# Side-chain recognition between a minibinder and a CBS domain-containing protein

The target is a CBS domain-containing protein from Bacillaceae.

Target sequence, possibly one domain of the protein: MVNVKDIMSSDLVVCTPNDTIRDVALLMAKEDVGALPVCEGDHDLIGIVTDRDLVIRGYAQGMTPEDQVEQCMTEDLITCHEDTSLSEVGELMSENQIRRVPVVSNNRLIGMVSLGDLVTEEYSDHIAAEALQDISEHDHFH

Starting minibinder sequence: MKSRRQRIRSIFILIFVALLDIGHENPDDPEVKRIVHLLIQILIYMMDYFDREERERGRGPPYQY

The predicted pose of the binder on its target:
Amino acid sequence: MVNVKDIMSSDLVVCTPNDTIRDVALLMAKEDVGALPVCEGDHDLIGIVTDRDLVIRGYAQGMTPEDQVEQCMTEDLITCHEDTSLSEVGELMSENQIRRVPVVSNNRLIGMVSLGDLVTEEYSDHIAAEALQDISEHDHFH
Amino acid sequence: MKSRRQRIRSIFILIFVALLDIGHENPDDPEVKRIVHLLIQILIYMMDYFDREERERGRGPPYQY
Repeated sequence: MVNVKDIMSSDLVVCTPNDTIRDVALLMAKEDVGALPVCEGDHDLIGIVTDRDLVIRGYAQGMTPEDQVEQCMTEDLITCHEDTSLSEVGELMSENQIRRVPVVSNNRLIGMVSLGDLVTEEYSDHIAAEALQDISEHDHFH
Repeated sequence: MKSRRQRIRSIFILIFVALLDIGHENPDDPEVKRIVHLLIQILIYMMDYFDREERERGRGPPYQY
């Protein structure tokens, strides 16, 4: 059985809740990513922030470049564990309208799985195709 | 691979940072603030455009993350 730990990105760049909007945006551009996990201490995951969050929930809501990213991050996270199956992750993405799922083990962030990771994995193409179809069509499986 | 799409998005992020800094460095100049605001509104529009392209013409809300 292929699990999340087999395909996840484990060389993560993270930010902290005290990092500024400017710092986080620069880090996103430097690392060529559209989202960063927000962690305290030793990879204690507390949120996720996207480039869209910085603009829409940050600047557009009157924040300055020196304001802290915690003010515009998403806190109610959907996460998975290293032993979660790829099909379960695909269902999490579809059901919650997300395309990234943090991977947590022993109360610590250890990786990230994206919808692109699922699509790139050859033997999981069927699972990823179902998740893409659900997200793209929005609404329901009744 | 999605590197071209992410590269374009990274360019938008860099433009965003530059606009934030210009506005922040000119806090008492209403013309600069107005121009920065307008350019950021255009940037938001462009980000929404690329999000819609990924999600079939933007019929649903953007992904949370």

All structures and effects on binding described here are computed rather than measured.

1. Mutating binder Ile40 to Leu and Glu56 to Tyr, both in helix 2, is predicted to weaken binding greatly. In the starting design, Ile40 rests against target Tyr59, while Glu56 only grazes target Ser136. The variant cannot be placed reliably on the target, so its contacts offer no explanation, and the starting design remains the running best.

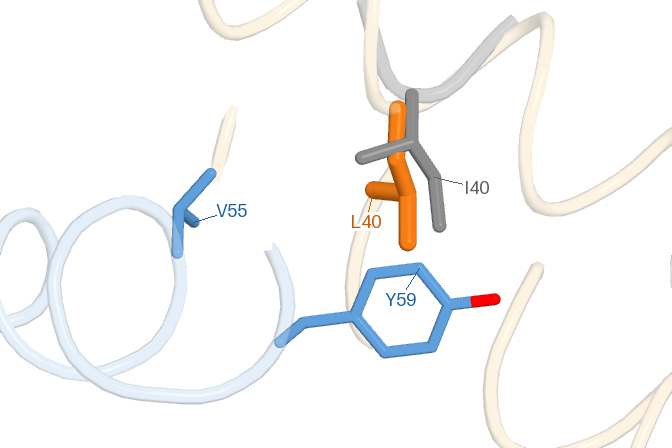
Binder Ile40 to Leu beside target Val55 and Tyr59, with the old side chain gray, the new one orange and target residues blue. Dashes in these pictures mark polar contacts in a single prediction; the description keeps to bonds found in a majority of the models.

2. With binder Ile40 to Trp and Glu56 to Ser, predicted binding is sharply reduced. No dependable bound arrangement emerges. A bulky indole may fit poorly where isoleucine meets target Tyr59, although its effect cannot be separated from that of the serine.

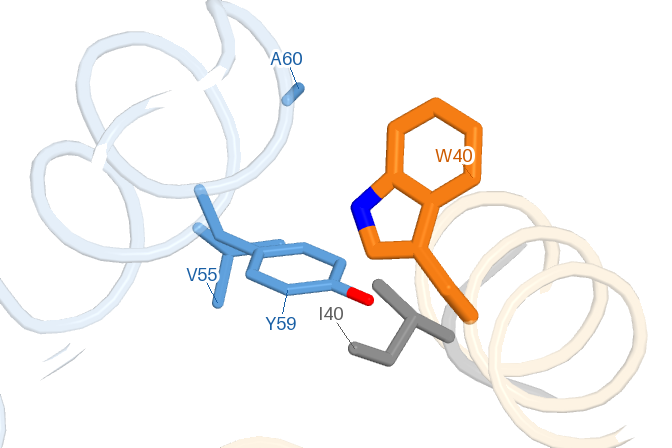
Binder Ile40 to Trp beside target Val55, Tyr59 and Ala60.

3. The combination of His37 to Val and Ile40 to Met in binder helix 2 with Tyr63 to Thr in the terminal loop is computed to be highly unfavorable. His37 originally just brushes target Tyr59, whereas Tyr63 lies against target Gln97, Ile98, Arg99 and Ile135. Threonine is probably too small to cover that surface, but the variant's position is uncertain and any of the mutations could contribute.

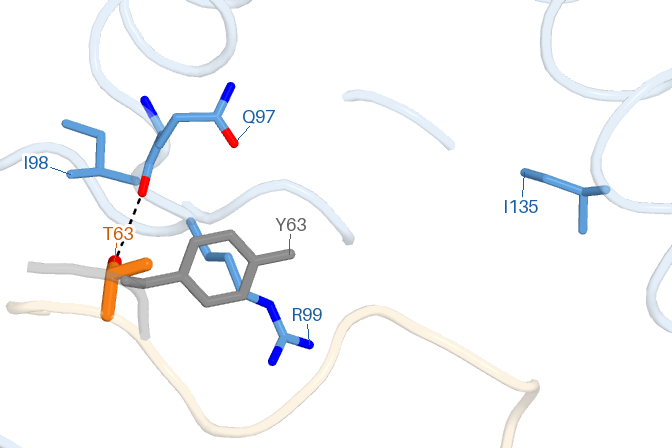
Binder Tyr63 to Thr with target Gln97, Ile98, Arg99 and Ile135.

4. Changing Gln6 to Lys and His24 to Asp in binder helix 1, along with the terminal Tyr65 to Arg, is predicted to be very harmful. In the running best, Gln6 touches target Asp32 and Val33, and His24 meets target Pro65. Tyr65 nestles among target Ile48, Thr74, Leu77, Ile98 and Arg100 and hydrogen-bonds to the backbone of target Ile78. A charged side chain would plausibly suit this largely nonpolar site poorly, though there is no reliable complex to inspect.

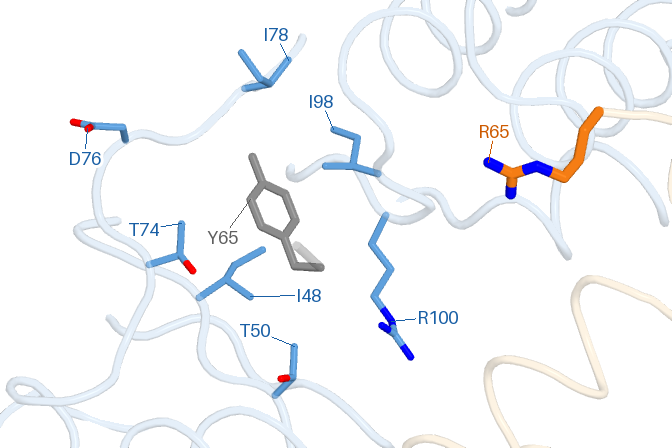
Binder Tyr65 to Arg, laid onto the earlier design's pose, near target Ile48, Thr74, Ile78, Ile98 and Arg100.

5. Together, binder Arg9 to Lys in helix 1 and Ile40 to Met are predicted to strengthen binding. Lysine keeps the salt bridge to target Asp51, despite lying near the like charge of target Arg99, and the flexible methionine keeps the contact with target Tyr59. Elsewhere, binder Lys2 gains a hydrogen bond to the backbone of target Glu31, and binder Ser10 and Phe16 reach target Ala29 and Ala25, respectively. Target Arg52 loses its contact with binder Met47 and its salt bridge to the binder's own Asp51. Helix 1 may be settling more closely, but neither mutation can be credited alone. This variant becomes the running best.

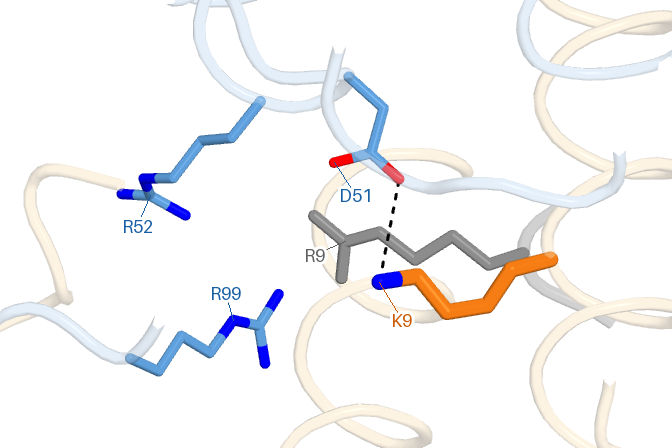
Binder Arg9 to Lys with target Asp51, Arg52 and Arg99.

6. Predicted binding is much reduced by Ile13 to Thr and Phe16 to Met in binder helix 1, combined with Met40 to Phe. Threonine still touches target Asp51 but gives up Ala25, Met28 and Ala29. Methionine at position 16 retains target Ile21, Leu54 and Val55 while losing Ala25 and Tyr59. Since binder Phe40 still meets target Tyr59, thinner nonpolar packing along helix 1 is a reasonable explanation.

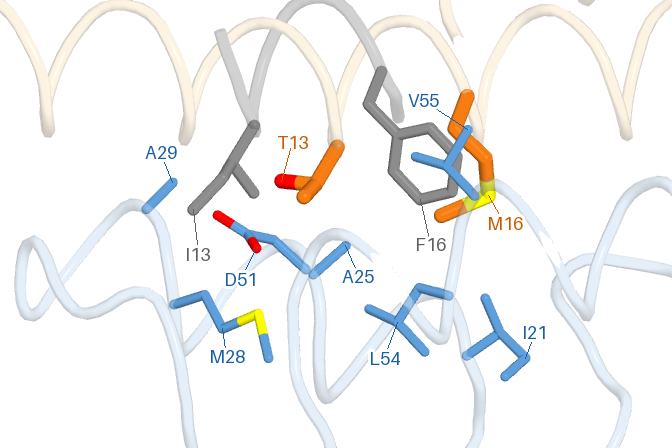
Binder Phe16 to Met and Ile13 to Thr among target Ile21, Ala25, Met28, Ala29, Asp51, Leu54 and Val55.

7. Binder Ser10 to Arg in helix 1 and Gly58 to Leu in the terminal loop leave predicted binding essentially unchanged. Arginine stays against target Ala29 but lacks serine's hydrogen bond to target Asp32. Leucine reaches target Leu115 and Val119, where glycine has no lasting contact, while binder Lys2 loses its hydrogen bond to target Glu31. The gains and losses may cancel, and the variant is not carried forward.

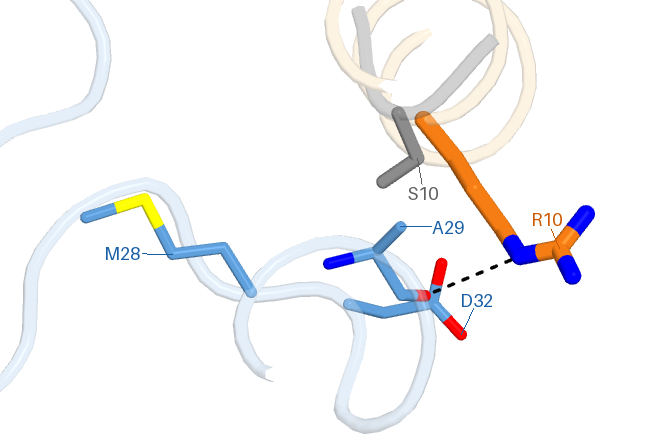
Binder Ser10 to Arg beside target Met28, Ala29 and Asp32.

8. A variant carrying Lys9 to Glu and Ser10 to Phe in binder helix 1 and Met47 to Ile in helix 2 is computed to be strongly unfavorable. In the running best, Lys9 and Met47 both engage target Asp51, and Ser10 hydrogen-bonds to target Asp32. Glutamate would put negative charge beside an acid, and phenylalanine cannot replace that hydrogen bond. Both explanations are tentative because the variant has no well-defined binding mode.

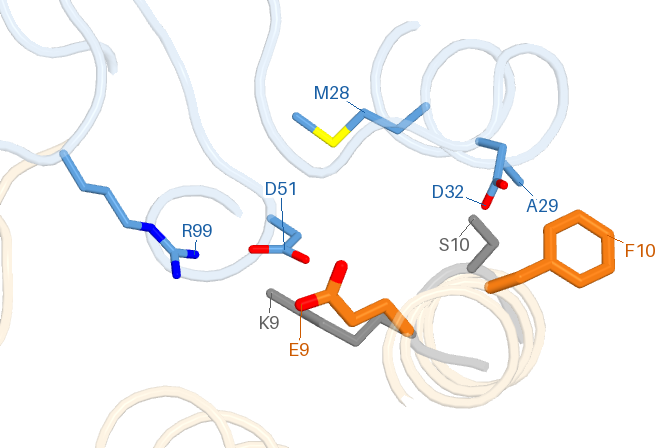
Binder Ser10 to Phe and Lys9 to Glu with target Met28, Ala29, Asp32, Asp51 and Arg99.

9. Mutating binder Ile13 to Arg, Asp48 to Gly in helix 2 and Pro62 to Met in the terminal loop is predicted to be harmful. Arginine forms salt bridges with target Asp32 and Asp51 and a hydrogen bond to the backbone of target Val33, but loses isoleucine's packing against target Ala25 and Ala29. Glycine removes the salt bridge to target Arg52, which the new methionine hardly reaches. The added charge pairs apparently fail to repay these losses, and glycine may also loosen the helix.

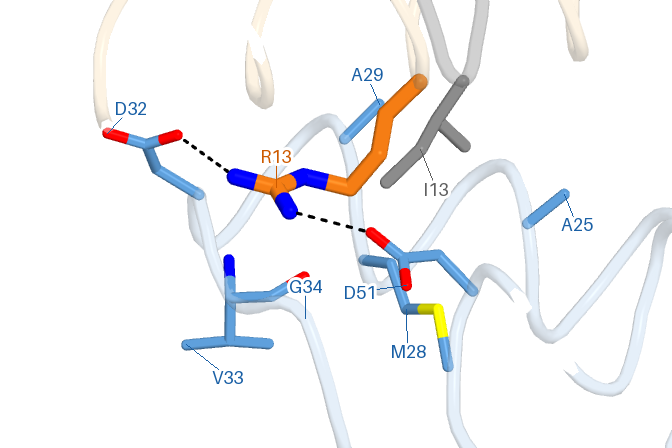
Binder Ile13 to Arg among target Ala25, Met28, Ala29, Asp32, Val33 and Asp51.

10. Predicted binding is reduced with Gln6 to Asn and Asp21 to Asn in binder helix 1, together with Pro62 to Ile. The shorter side chain at position 6 loses target Val33 and only skims Asp32. At position 21, a salt bridge to target Arg22 becomes a hydrogen bond from a neutral amide. Isoleucine trades proline's packing against target Arg52 for a glancing contact with target Gln97. Several modest losses may be adding up.

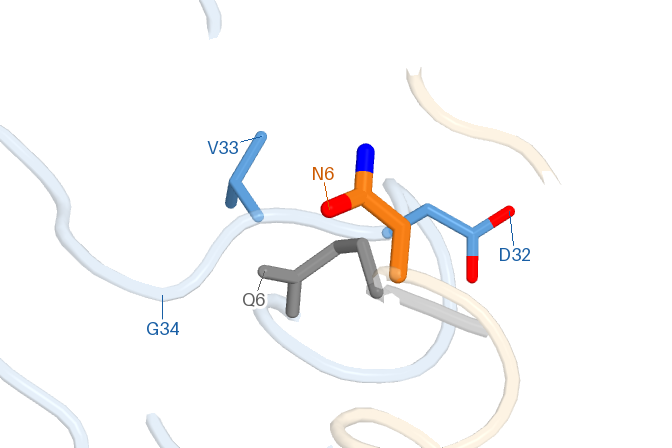
Binder Gln6 to Asn beside target Asp32, Val33 and Gly34.

11. The binder mutations Glu56 to Asp and Tyr65 to Phe are predicted to weaken binding. Neither acid at position 56 holds a lasting contact. Phenylalanine lacks only tyrosine's hydroxyl, yet the terminal residue loses its whole site, including backbone hydrogen bonds with target Arg99 and Arg100. This suggests that the hydroxyl's bond to the backbone of target Ile78 helps seat the ring, although the mutation is not tested alone.

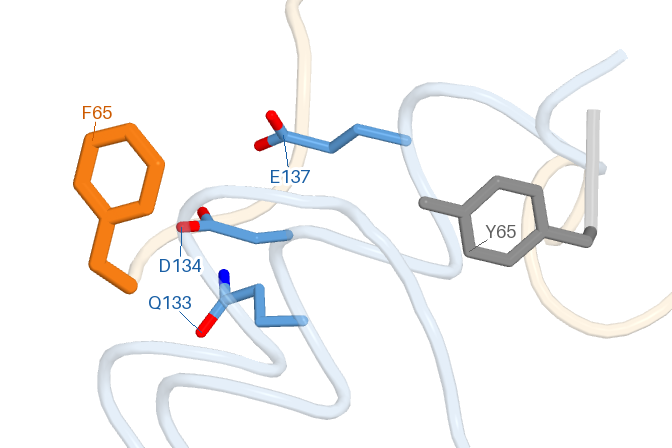
Binder Tyr65 to Phe, with the old binder laid onto the new pose, near target Gln133, Asp134 and Glu137.

12. Combining Lys2 to Arg in the binder's opening loop with Ser10 to Arg and Ile13 to Met is predicted to be helpful. Position 2 exchanges its hydrogen bond to the backbone of target Glu31 for a salt bridge with target Asp32. Position 10 gives up that aspartate and hydrogen-bonds to the backbone of target Ala29. Methionine loses target Ala29 but preserves packing against Ala25, Met28 and Asp51. Because Ser10 to Arg also appears in the neutral variant 7, any benefit from it may depend on its companions. All three mutations pass into the new running best.

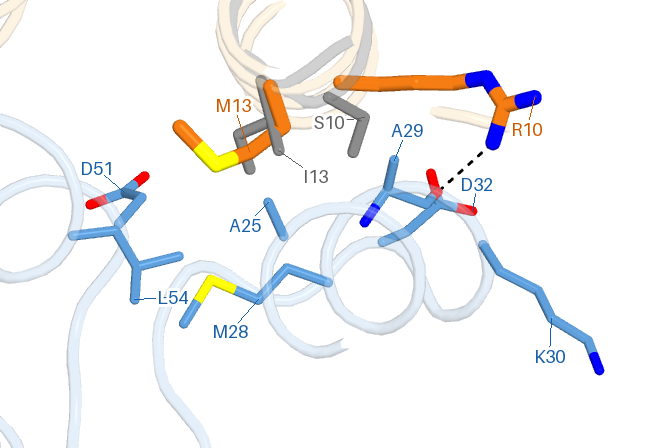
Binder Ile13 to Met and Ser10 to Arg with target Ala25, Met28, Ala29, Asp32 and Asp51.

13. Leu38 to Glu and Phe50 to Tyr in binder helix 2, with Arg59 to Ala in the terminal loop, are predicted to be harmless, leaving binding about the same. None of these positions engages the target consistently before or after mutation, which probably explains their tolerance. The running best is retained.

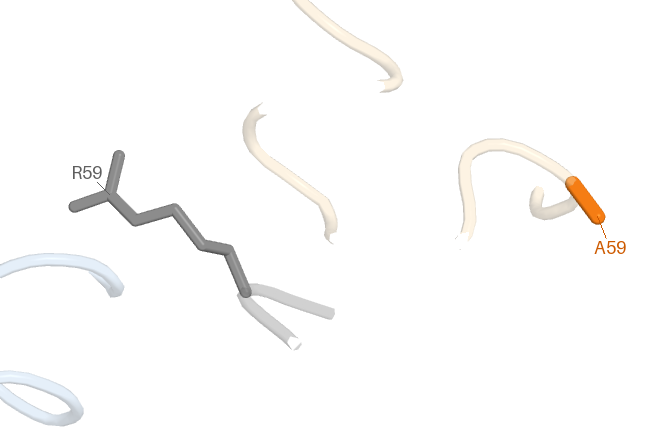
Binder Arg59 to Ala, with the old binder laid onto the new pose and no target residue close enough to draw.

14. Changing binder Phe16 to Leu and Met47 to Leu is computed to be very unfavorable. Leu16 holds target Leu54 and Val55 but no longer reaches Ala25 or Tyr59. Leu47 keeps target Asp51 and Val55 and adds Arg52. Although helix 2 gains contacts, binder Arg2 loses its salt bridge, and binder Met13 and Leu14 part from target Met28 and Ala29, respectively. As in variant 6, the pattern suggests that the aromatic ring spans a surface that aliphatic replacements cannot.

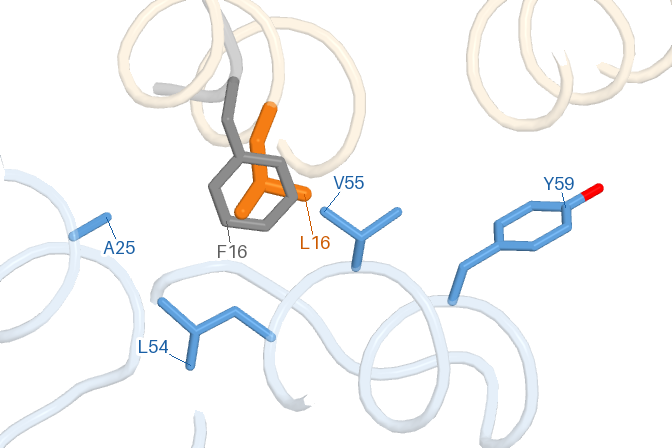
Binder Phe16 to Leu among target Ala25, Leu54, Val55 and Tyr59.

15. With binder Arg10 to Glu and Met40 to Leu, predicted binding is greatly reduced. The old residues meet target Ala29 and Tyr59, respectively, while the new ones cannot be located with confidence. Glutamate may be repelled by nearby target Asp32. However, leucine at position 40 also accompanies the large loss in variant 1, so either mutation could be responsible.

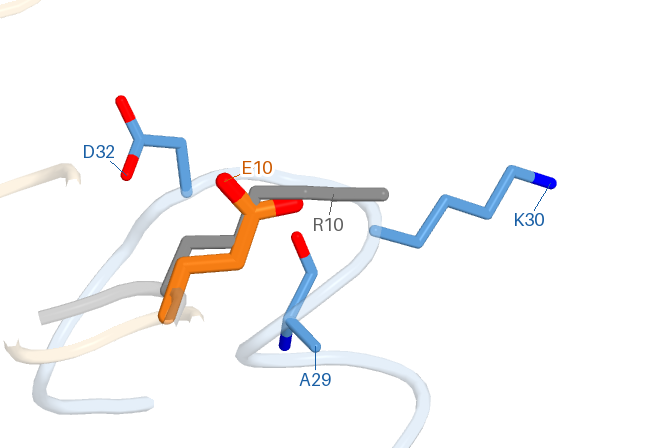
Binder Arg10 to Glu beside target Ala29, Lys30 and Asp32.

16. Val17 to Thr in binder helix 1, Ile44 to Leu in helix 2 and Gln64 to Leu in the terminal loop are together predicted to weaken binding. Threonine retains target Ala25 and Leu26 but loses Arg22, and Leu44 still meets target Val55 and Ile56. Leu64 preserves the backbone hydrogen bond with target Gln97 and adds contact with target Thr74. The cost may come from placing a hydroxyl on a nonpolar surface, or from binder Phe16 losing touch with target Tyr59.

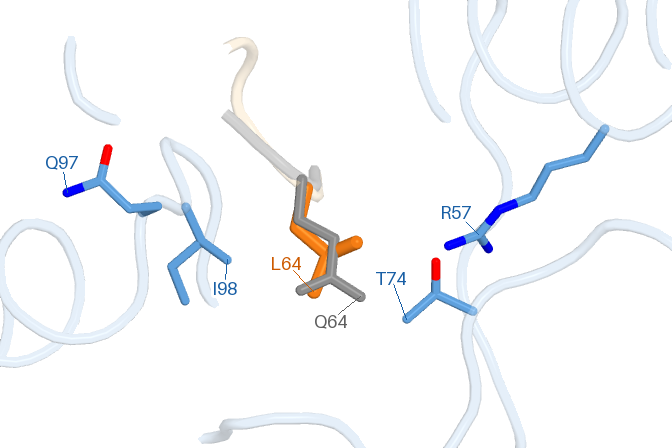
Binder Gln64 to Leu with target Arg57, Thr74, Gln97 and Ile98.

17. Mutating binder Arg10 to Leu and Val17 to Asp is predicted to be severely harmful. Leucine's side chain cannot hydrogen-bond to the backbone of target Ala29, and aspartate would bring a charge to where valine covers target Ala25 and Leu26. Burying that charge could be costly even with target Arg22 nearby, but no trustworthy bound structure is available to show it.

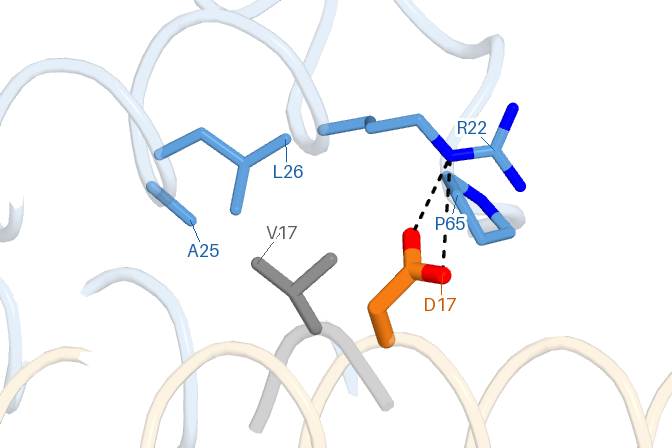
Binder Val17 to Asp with target Arg22, Ala25, Leu26 and Pro65.

The best design overall is variant 12, which carries Lys2 to Arg, Arg9 to Lys, Ser10 to Arg, Ile13 to Met and Ile40 to Met. Its predicted binding is greatly improved over the start, and its interface is modelled with confidence.

Final sequence: MRSRRQRIKRIFMLIFVALLDIGHENPDDPEVKRIVHLLMQILIYMMDYFDREERERGRGPPYQY

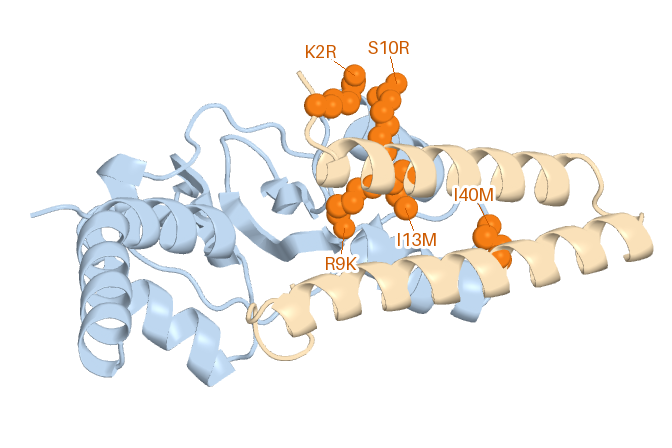
The whole final complex, with the target pale blue, the binder pale orange and side chains that differ from the start as orange spheres.

For this target, the predictions favor a nonpolar core supplied by both binder helices. Helix 1 offers an aromatic Phe16 spanning target Ala25, Leu54, Val55 and Tyr59, flanked by hydrophobic side chains at binder positions 13, 14, 17 and 20. Helix 2 sets Met40 against target Tyr59, and Ile44 and Met47 around target Val55.

Around this core, the favored design matches charges: binder Arg2 and Lys9 pair with target Asp32 and Asp51, while binder Asp21, Asp48 and Glu54 pair with target Arg22, Arg52 and Arg99. Binder Arg10 donates a hydrogen bond to the target backbone. The terminal loop adds a second anchor, with Tyr63 lying along target Gln97 to Arg99 and Tyr65 contributing its ring, hydroxyl and backbone.

Since the mutations all come in groups, advice on single positions remains an inference. The predictions argue against acids at binder positions 9, 10 and 17, polar residues in the core, loss of the ring at 16, replacement of either loop tyrosine, and removal of the acids at 21 and 48. They likewise disfavor variants with leucine or an aromatic residue at 40, while binder positions 38, 50 and 59 appear to leave room for change.